The target is LSm8, a metazoan Sm-like protein that associates with U6 snRNA.

Target sequence: MTSTLESYMNRMVNVVTGDGRIIVGLLKGFDQLINLVIEDAHERSYSETEGVLTTPLGLYIIRGENVAIIGEIDEELDKRVDLENVKAAPLAPIWIPQ

Starting nanobody: EVQLVESGGGLVQAGGSLRLFCAASGFSISDYLMAWLRQAPGKRREWVAMIFPTGTANYADSVKDRFTISRDNAKNTVSLQMNSLKPEDTAIYFCAAYSIPEGGEHEQIEHWGQGTQVTVSS

A model of the two together, with the target as the first chain:
């Protein structure tokens, strides 16, 4: 199971952090501790009452100990999602980041 | 008093080599992601190389196998060895430091140098 992250290089990824945040952007770097460098990053914030709020982050670094999930985004499907009308409960924290 | 100071830029012929240095003061680079970025006239700033606190390095495809980033935490310096230089490598090169955020916070600390010019002639 080596180098799975290499296949995500220069691809749009969805990163779920241990505290439940959703960070989306282009994977530009990583190390053996799964520290990640995300280019053109934004955070997607979900709520039951409002559409998804996107917050631009620019070049953003995520500590590996705070990475719960990383997956590639299908950009064509993602563009068809009308985030302004998506309402859902935010993720609860999975763990407390150290 | 935080400062990053680049040096080593200059004029070099295509095919030549140059080594850039970045000296940090006012903070320790040991826990920072260190990076080199460049900006050519009329283009957006682009990252070139980065090196994590763990020592792992990543490179832009355009410089892979020609450039090597290194860090020396004891001297608080970062360097970029540039081999097989091409005219398209002509740019102002910037040293940058990025803190790695601890959980719960969006805050990311960035420090930037003033840049050093690299010009590659044919």
């Amino acid at each position: 199971m080596t180098s799975t992250l290499e296949s995500y290089m220069n691809r749009m990824v969805n990163v779920v952090t241990g505290d439940g945040r959703i960070i989306v952007g282009l994977l530009k770097g990583f190390d053996q501790l799964i520290n990640l460098v995300i280019e053109d990053a934004h955070e997607r914030s979900y709520s039951e009452t409002e559409g998804v709020l996107t917050t631009p982050l620019g070049l953003y670094i995520i500590r590996g100990e705070n990475v719960a999930i990383i997956g590639e985004i299908d950009e064509e499907l993602d563009k068809r999602v009308d985030l302004e009308n998506v309402k859902a409960a935010p993720l609860a924290p999975i763990w407390i980041p150290q | 008093e935080v400062q990053l100071v680049e040096s080593g830029g200059g004029l070099v012929q295509a095919g030549g080599s140059l080594r850039l240095f970045c000296a940090a003061s006012g903070f320790s680079i040991s826990d920072y992601l260190m990076a080199w970025l460049r900006q050519a006239p009329g283009k957006r700033r682009e990252w070139v190389a980065m090196i994590f606190p763990t020592g792992t390095a990543n490179y832009a495809d355009s410089v892979k196998d020609r450039f090597t980033i290194s860090r020396d935490n004891a001297k608080n310096t970062v360097s970029l060895q540039m081999n097989s230089l091409k005219p398209e490598d002509t740019a102002i090169y910037f040293c940058a430091a990025y803190s790695i955020p601890e959980g719960g916070e969006h805050e990311q600390i960035e420090h930037w140098g003033q840049g050093t010019q690299v010009t590659v002639s044919s």

The site consists mostly of strands. One stretch of the target runs from Lys28 to Val37, another from Leu59 to Arg63, and Arg21 also takes part. The starting nanobody meets the first stretch mainly through CDR2 and the rest mainly through CDR3. Numbering is sequential along each chain and follows no antibody scheme.

All structures and outcomes here are computed, not measured. Each design makes replacements in the incumbent, the best nanobody so far, and is compared with it.

Problem: What do Thr56Val and Asn58Tyr do to affinity for the target?

Solution: They raise predicted affinity, and both carry forward. In CDR2, Val56 stays against target Asp31 but gives up threonine's hydrogen bond to Gln32. Tyr58 keeps asparagine's contact with target Gly29 and its bond to the Phe30 backbone, while adding packing against Met9 and Phe30. The ring may bury more surface, but neither replacement is tested alone.

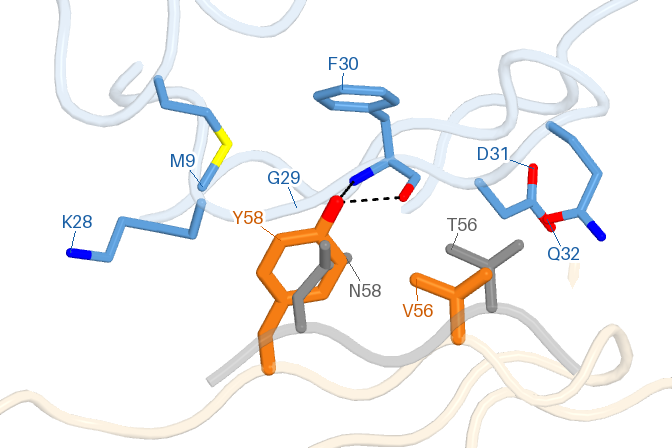
Thr56Val and Asn58Tyr near target Met9, Phe30, Asp31 and Gln32, with old side chains gray, new ones orange and target residues blue. In every panel, a dashed line is a polar contact in that particular model; the text goes by what most predictions agree on, which may be fewer bonds.

Problem: Does Tyr58Phe improve recognition of the target?

Solution: Yes, predicted recognition improves, and this design becomes the incumbent. Without its hydroxyl, the ring leaves target Met9 and Phe30 to lie against Lys28, Gly29 and Val37. Valine and the hydrocarbon stem of lysine plausibly suit a wholly nonpolar ring.

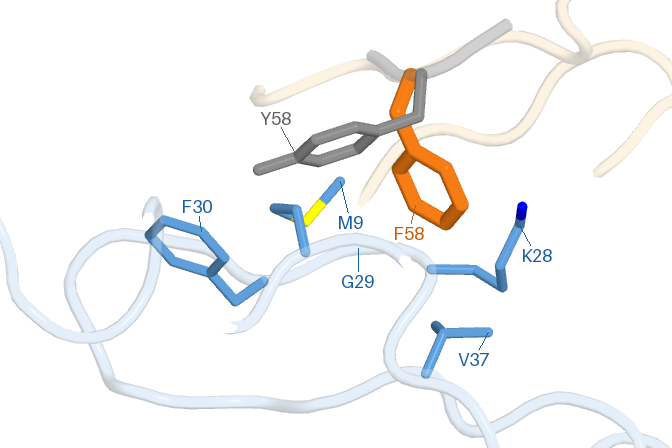
Tyr58Phe among target Met9, Lys28, Gly29, Phe30 and Val37.

Problem: Is the Leu33Phe design at least as good as the incumbent?

Solution: No, it is predicted to fall short. The CDR1 leucine touches target Val37 and Ile61, whereas phenylalanine meets Asn35, Ile61 and Arg63. Binder Met50 and Tyr98 both lose target Leu59, suggesting that the extra bulk unsettles its neighbours, despite a new salt bridge from binder Asp61 to target Lys28.

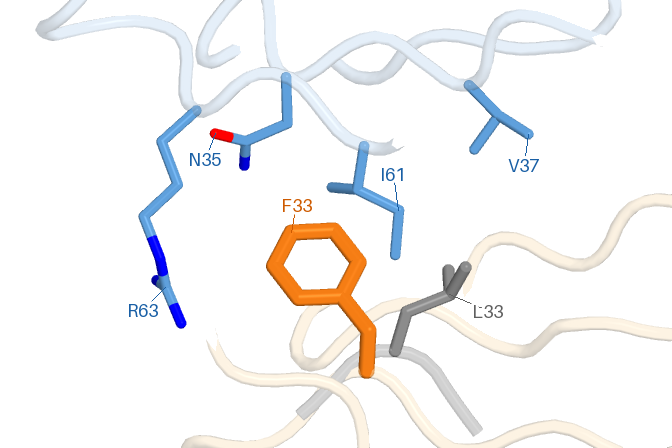
Leu33Phe beside target Asn35, Val37, Ile61 and Arg63.

Problem: Would Pro101Val with Gly103Pro disrupt binding?

Solution: No, the pair enhances modelled binding, and both are kept. The old CDR3 residues only graze the target. Val101 now rests on target Tyr60 and forms backbone-to-backbone hydrogen bonds with Ile61 and Arg63, while Pro103 reaches target Asn66 and Pro97. Valine supplies the backbone NH that proline lacks, which may permit strand-like pairing, and Pro103 may stiffen the loop. Their contributions cannot be separated.

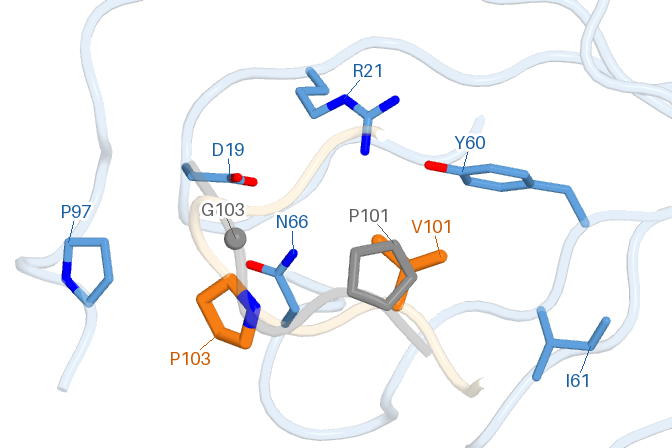
Pro101Val and Gly103Pro with target Tyr60, Ile61, Asn66 and Pro97.

Problem: Would Phe52Pro with Ile100Glu be a gain or a loss for binding?

Solution: A large predicted loss. In CDR2, Phe52 covers target Gly29, Phe30, Asp31, Asn35 and Val37; in CDR3, Ile100 lies on target Ile61 and Arg63. The new design cannot be placed reliably, so blaming lost hydrophobic packing is only an inference.

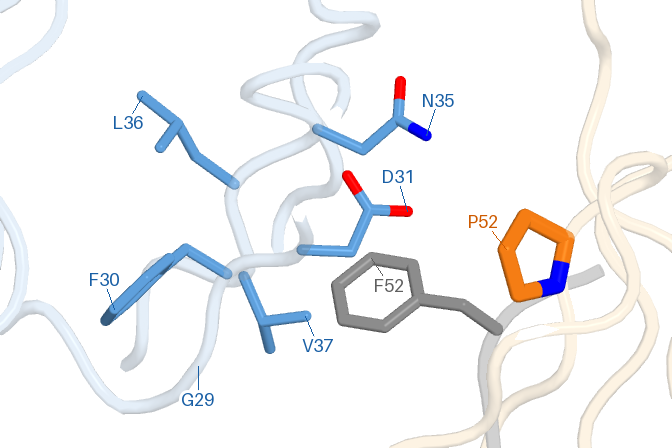
Phe52Pro near target Gly29, Phe30, Asp31, Asn35 and Val37.

Problem: Would Glu105Tyr make a stronger or a weaker candidate?

Solution: Weaker, by prediction. Glu105 in CDR3 makes a backbone hydrogen bond to target Arg21, while tyrosine finds no lasting partner. Binder Val101 also loses its packing and backbone pairing, so the effect seems to spread along the loop.

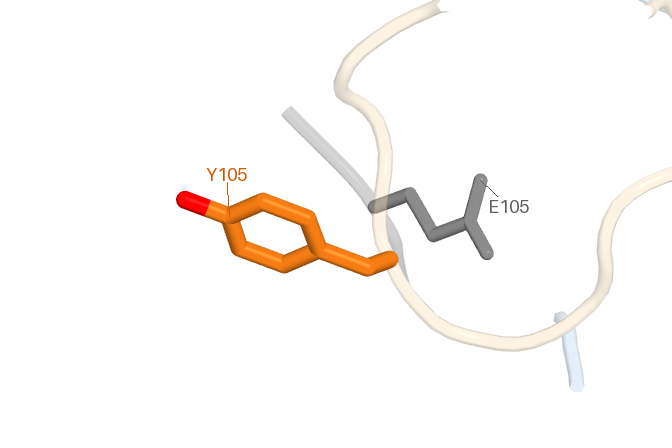
Glu105Tyr, with no target residue close enough to draw.

Problem: How do Asp31Leu and Gly104Ala affect affinity?

Solution: They sharply lower predicted affinity. Binder Asp31, in CDR1, only brushes target Arg63, and Gly104 makes a backbone bond to target Asp19. Neither new residue holds a contact, and binder Glu105 and His106 let go of target Arg21. The loop may need glycine's flexibility, though either replacement could be responsible.

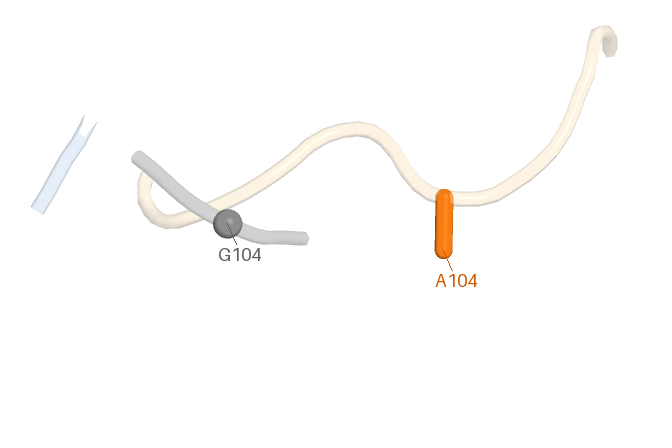
Gly104Ala, with the old binder laid onto the new pose and no target residue near enough to show.

Problem: Does Glu105Asp confer better recognition?

Solution: No, computed recognition worsens. Aspartate keeps the charge and the backbone bond to target Arg21, but neighbouring His106 loses target Arg21 and Tyr60. Side-chain length may influence the loop's shape, although the contacts do not show how.

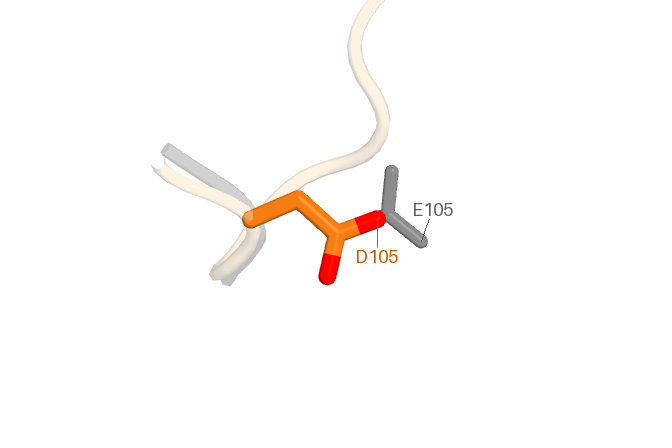
Glu105Asp, with no target residue within drawing range.

Problem: Does a design with Asp31Glu and Thr54Ile clear the bar set by the incumbent?

Solution: No, it is predicted to fall far short. Thr54 in CDR2 hydrogen-bonds to target Asp31 and nestles against Asp31, Gln32 and Leu33; isoleucine, lacking a hydroxyl, retains only Gln32. Binder Glu31 loses aspartate's faint touch on target Arg63. The missing hydrogen bond is a plausible cause, but it is not isolated.

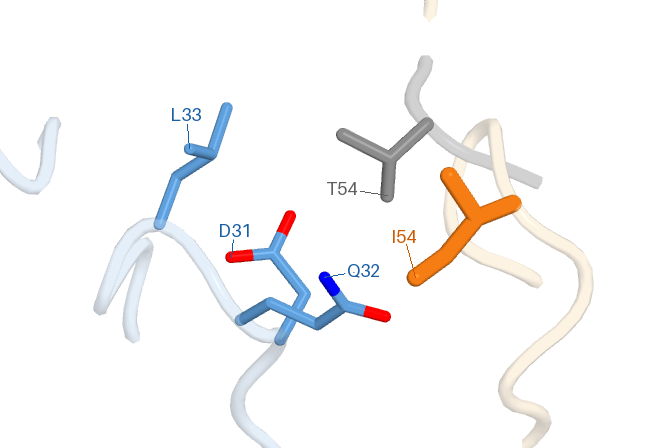
Thr54Ile beside target Asp31, Gln32 and Leu33.

Problem: Would Phe52His and Val101Leu disturb binding?

Solution: Yes, modelled binding is severely disrupted. Histidine is smaller and more polar than the ring covering target Gly29 and Val37, and leucine changes the branching of the residue on target Tyr60. Either might spoil the fit, but no trustworthy arrangement emerges to show which.

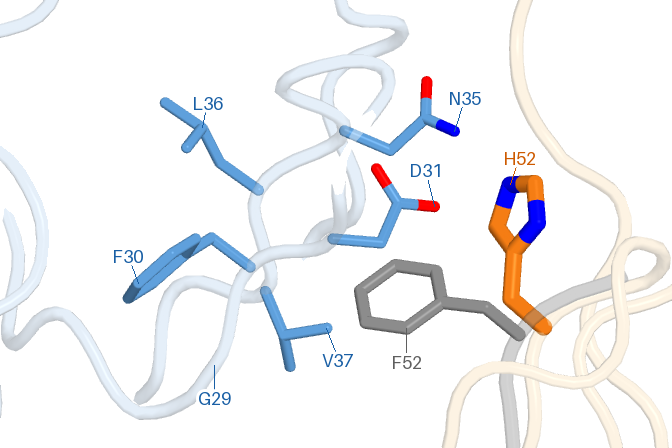
Phe52His near target Gly29, Asp31, Asn35 and Val37.

Problem: Are Phe58Gln and Glu105Asn together a gain or a loss?

Solution: A loss in predicted binding. Gln58 keeps target Gly29 but drops Lys28 and Val37, as might be expected when an amide replaces a nonpolar ring. Asn105 loses the backbone bond to target Arg21, so both replacements may contribute.

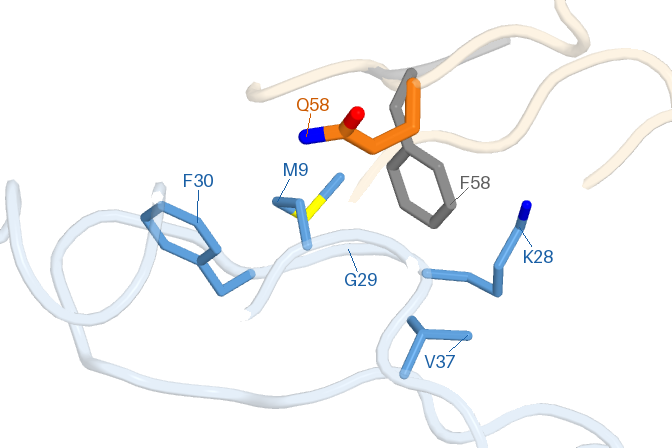
Phe58Gln with target Lys28, Gly29 and Val37.

Problem: Is the Ser99Arg design a stronger or a weaker candidate?

Solution: It is expected to be weaker. Ser99 in CDR3 scarcely reaches target Ile61, and arginine settles on nothing. Binder Val101 loses its backbone bonds to target Ile61 and Arg63, perhaps because the long, charged side chain shifts the loop.

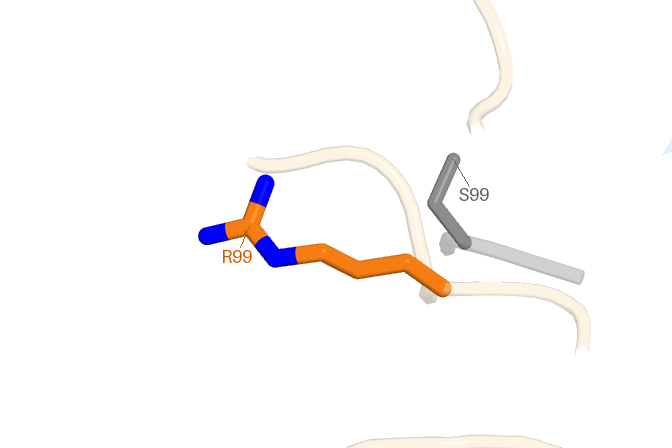
Ser99Arg, with no target residue near enough to appear.

Problem: What does His106Tyr do to affinity?

Solution: It leaves predicted affinity about unchanged, so the incumbent keeps histidine. Both CDR3 residues lean on target Arg21 and make a backbone hydrogen bond to Tyr60. Either flat ring apparently serves.

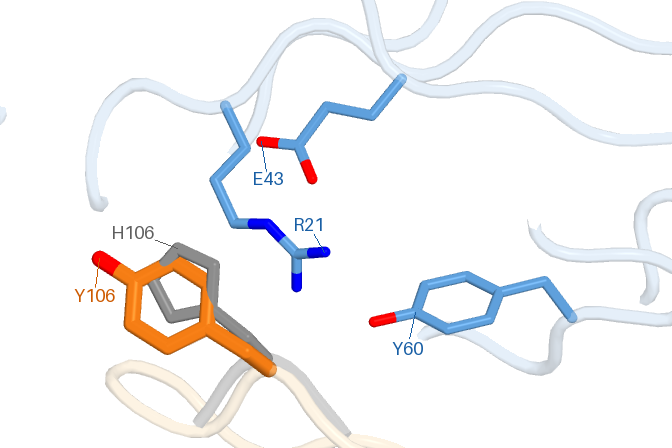
His106Tyr beside target Arg21, Glu43 and Tyr60.

Problem: Do Phe58Leu and Gln108Tyr improve recognition?

Solution: No, predicted recognition declines. The smaller Leu58 holds target Gly29 and Val37 but misses Lys28. In CDR3, Tyr108 still touches target Tyr60 but loses glutamine's hydrogen bonds to the Leu59 and Ile61 backbone, and binder His106 loses its contacts too. An amide, able to donate and accept, probably suits that strand better, though both replacements may matter.

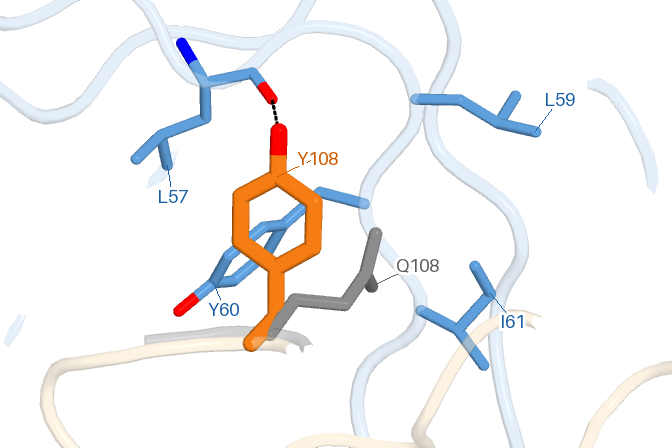
Gln108Tyr along target Leu59, Tyr60 and Ile61.

Problem: Does the Phe58Asp design at least match the incumbent?

Solution: No, it falls short in the predictions. Where phenylalanine sits against target Lys28, Gly29 and Val37, aspartate merely skims Met9, Lys28 and Gly29. No salt bridge to the lysine appears, suggesting that this patch rewards nonpolar coverage over opposite charge.

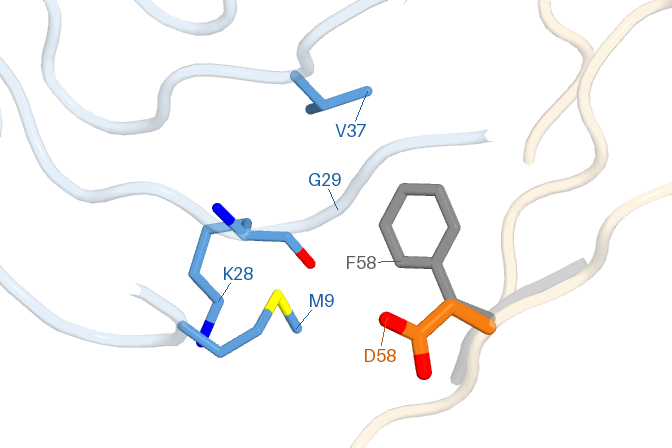
Phe58Asp near target Met9, Lys28, Gly29 and Val37.

Problem: Would Thr54Asp with His106Tyr impair binding?

Solution: Yes, computed binding suffers. Asp54 trades threonine's hydrogen bond to target Asp31 for one to the Gln32 backbone, and brings its negative charge close to that of Asp31. Tyr106 keeps histidine's contacts and is neutral alone, so Thr54Asp is the likely cause, plausibly through repulsion and the lost bond.

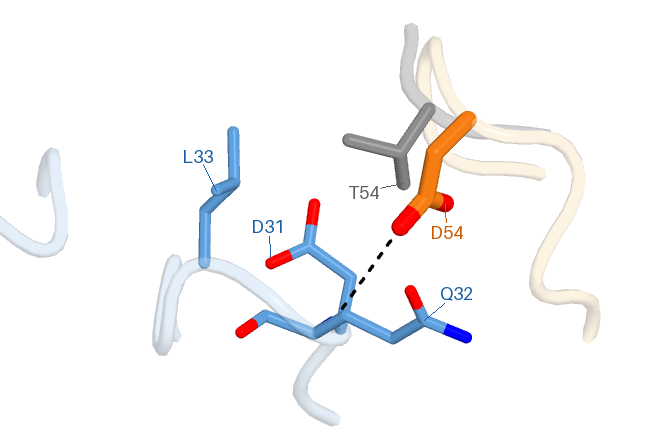
Thr54Asp with target Asp31, Gln32 and Leu33.

Problem: Would binding gain or lose from Phe52Trp and Phe58Arg?

Solution: It is predicted to lose heavily. Both phenylalanines rest on target Gly29 and Val37. Tryptophan may be too bulky there, and arginine may be repelled by target Lys28, but the modelled complex is too uncertain to check either idea.

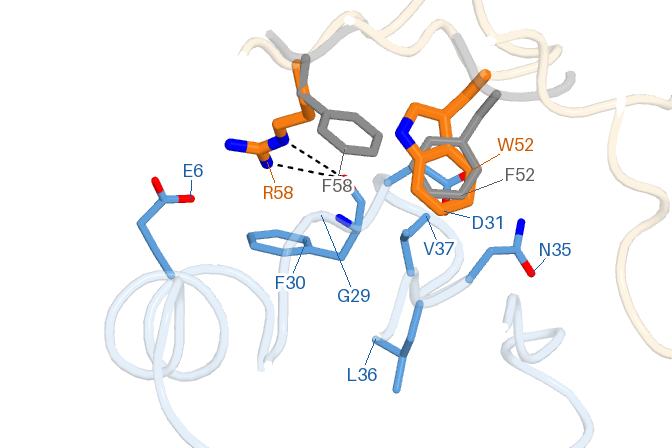
Phe52Trp and Phe58Arg near target Glu6, Gly29, Phe30 and Val37.

Problem: Do Asp31Ile and Phe52Gly yield a stronger or a weaker candidate?

Solution: Much weaker, according to the prediction. Binder Asp31 has little contact to lose, while glycine removes the whole ring spanning target Gly29, Asn35 and Val37. That seems the likelier cause, but no dependable binding geometry is available to confirm it.

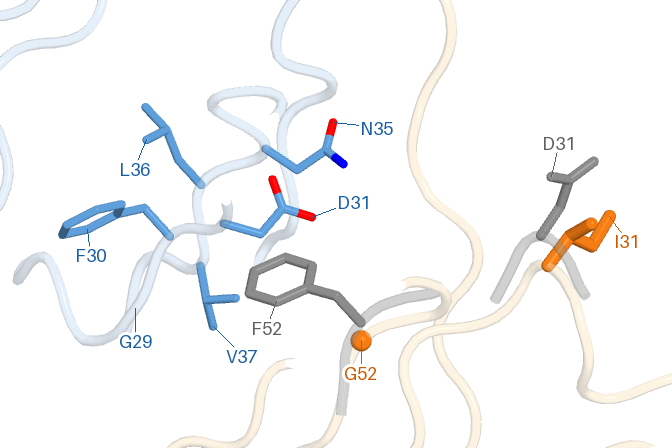
Phe52Gly and Asp31Ile with target Gly29, Asp31, Asn35 and Val37.

The best design overall carries Thr56Val, Asn58Phe (by way of tyrosine), Pro101Val and Gly103Pro. It ranks far above the start, and its interface is predicted with moderate confidence.

Final sequence: EVQLVESGGGLVQAGGSLRLFCAASGFSISDYLMAWLRQAPGKRREWVAMIFPTGVAFYADSVKDRFTISRDNAKNTVSLQMNSLKPEDTAIYFCAAYSIVEPGEHEQIEHWGQGTQVTVSS

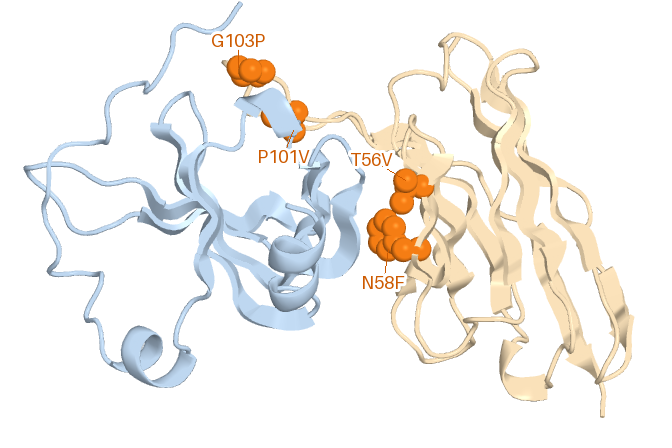
The whole final complex, with the target pale blue, the binder pale orange and side chains that differ from the start as orange spheres.

Over the target's Lys28 to Val37 stretch, the predictions favor phenylalanines at binder positions 52 and 58, with Thr54 offering a small, uncharged hydrogen-bond partner to target Asp31 and Val56 alongside. The evidence is most direct at position 58; every design replacing Phe52 fares far worse, but each carries a second replacement. Against target Ile61, they prefer binder Leu33 to a bulkier ring.

Along target Leu59 to Arg63, they favor a CDR3 that combines packing by Tyr98 and Ile100 with hydrogen bonds from the Val101 backbone and the Gln108 amide. The intervening loop does best with Pro103, Gly104 and Glu105, followed by histidine or tyrosine against target Arg21. They argue against aspartate at binder positions 54 and 58, arginine at 99, and replacements that loosen the loop's backbone bonds to the target.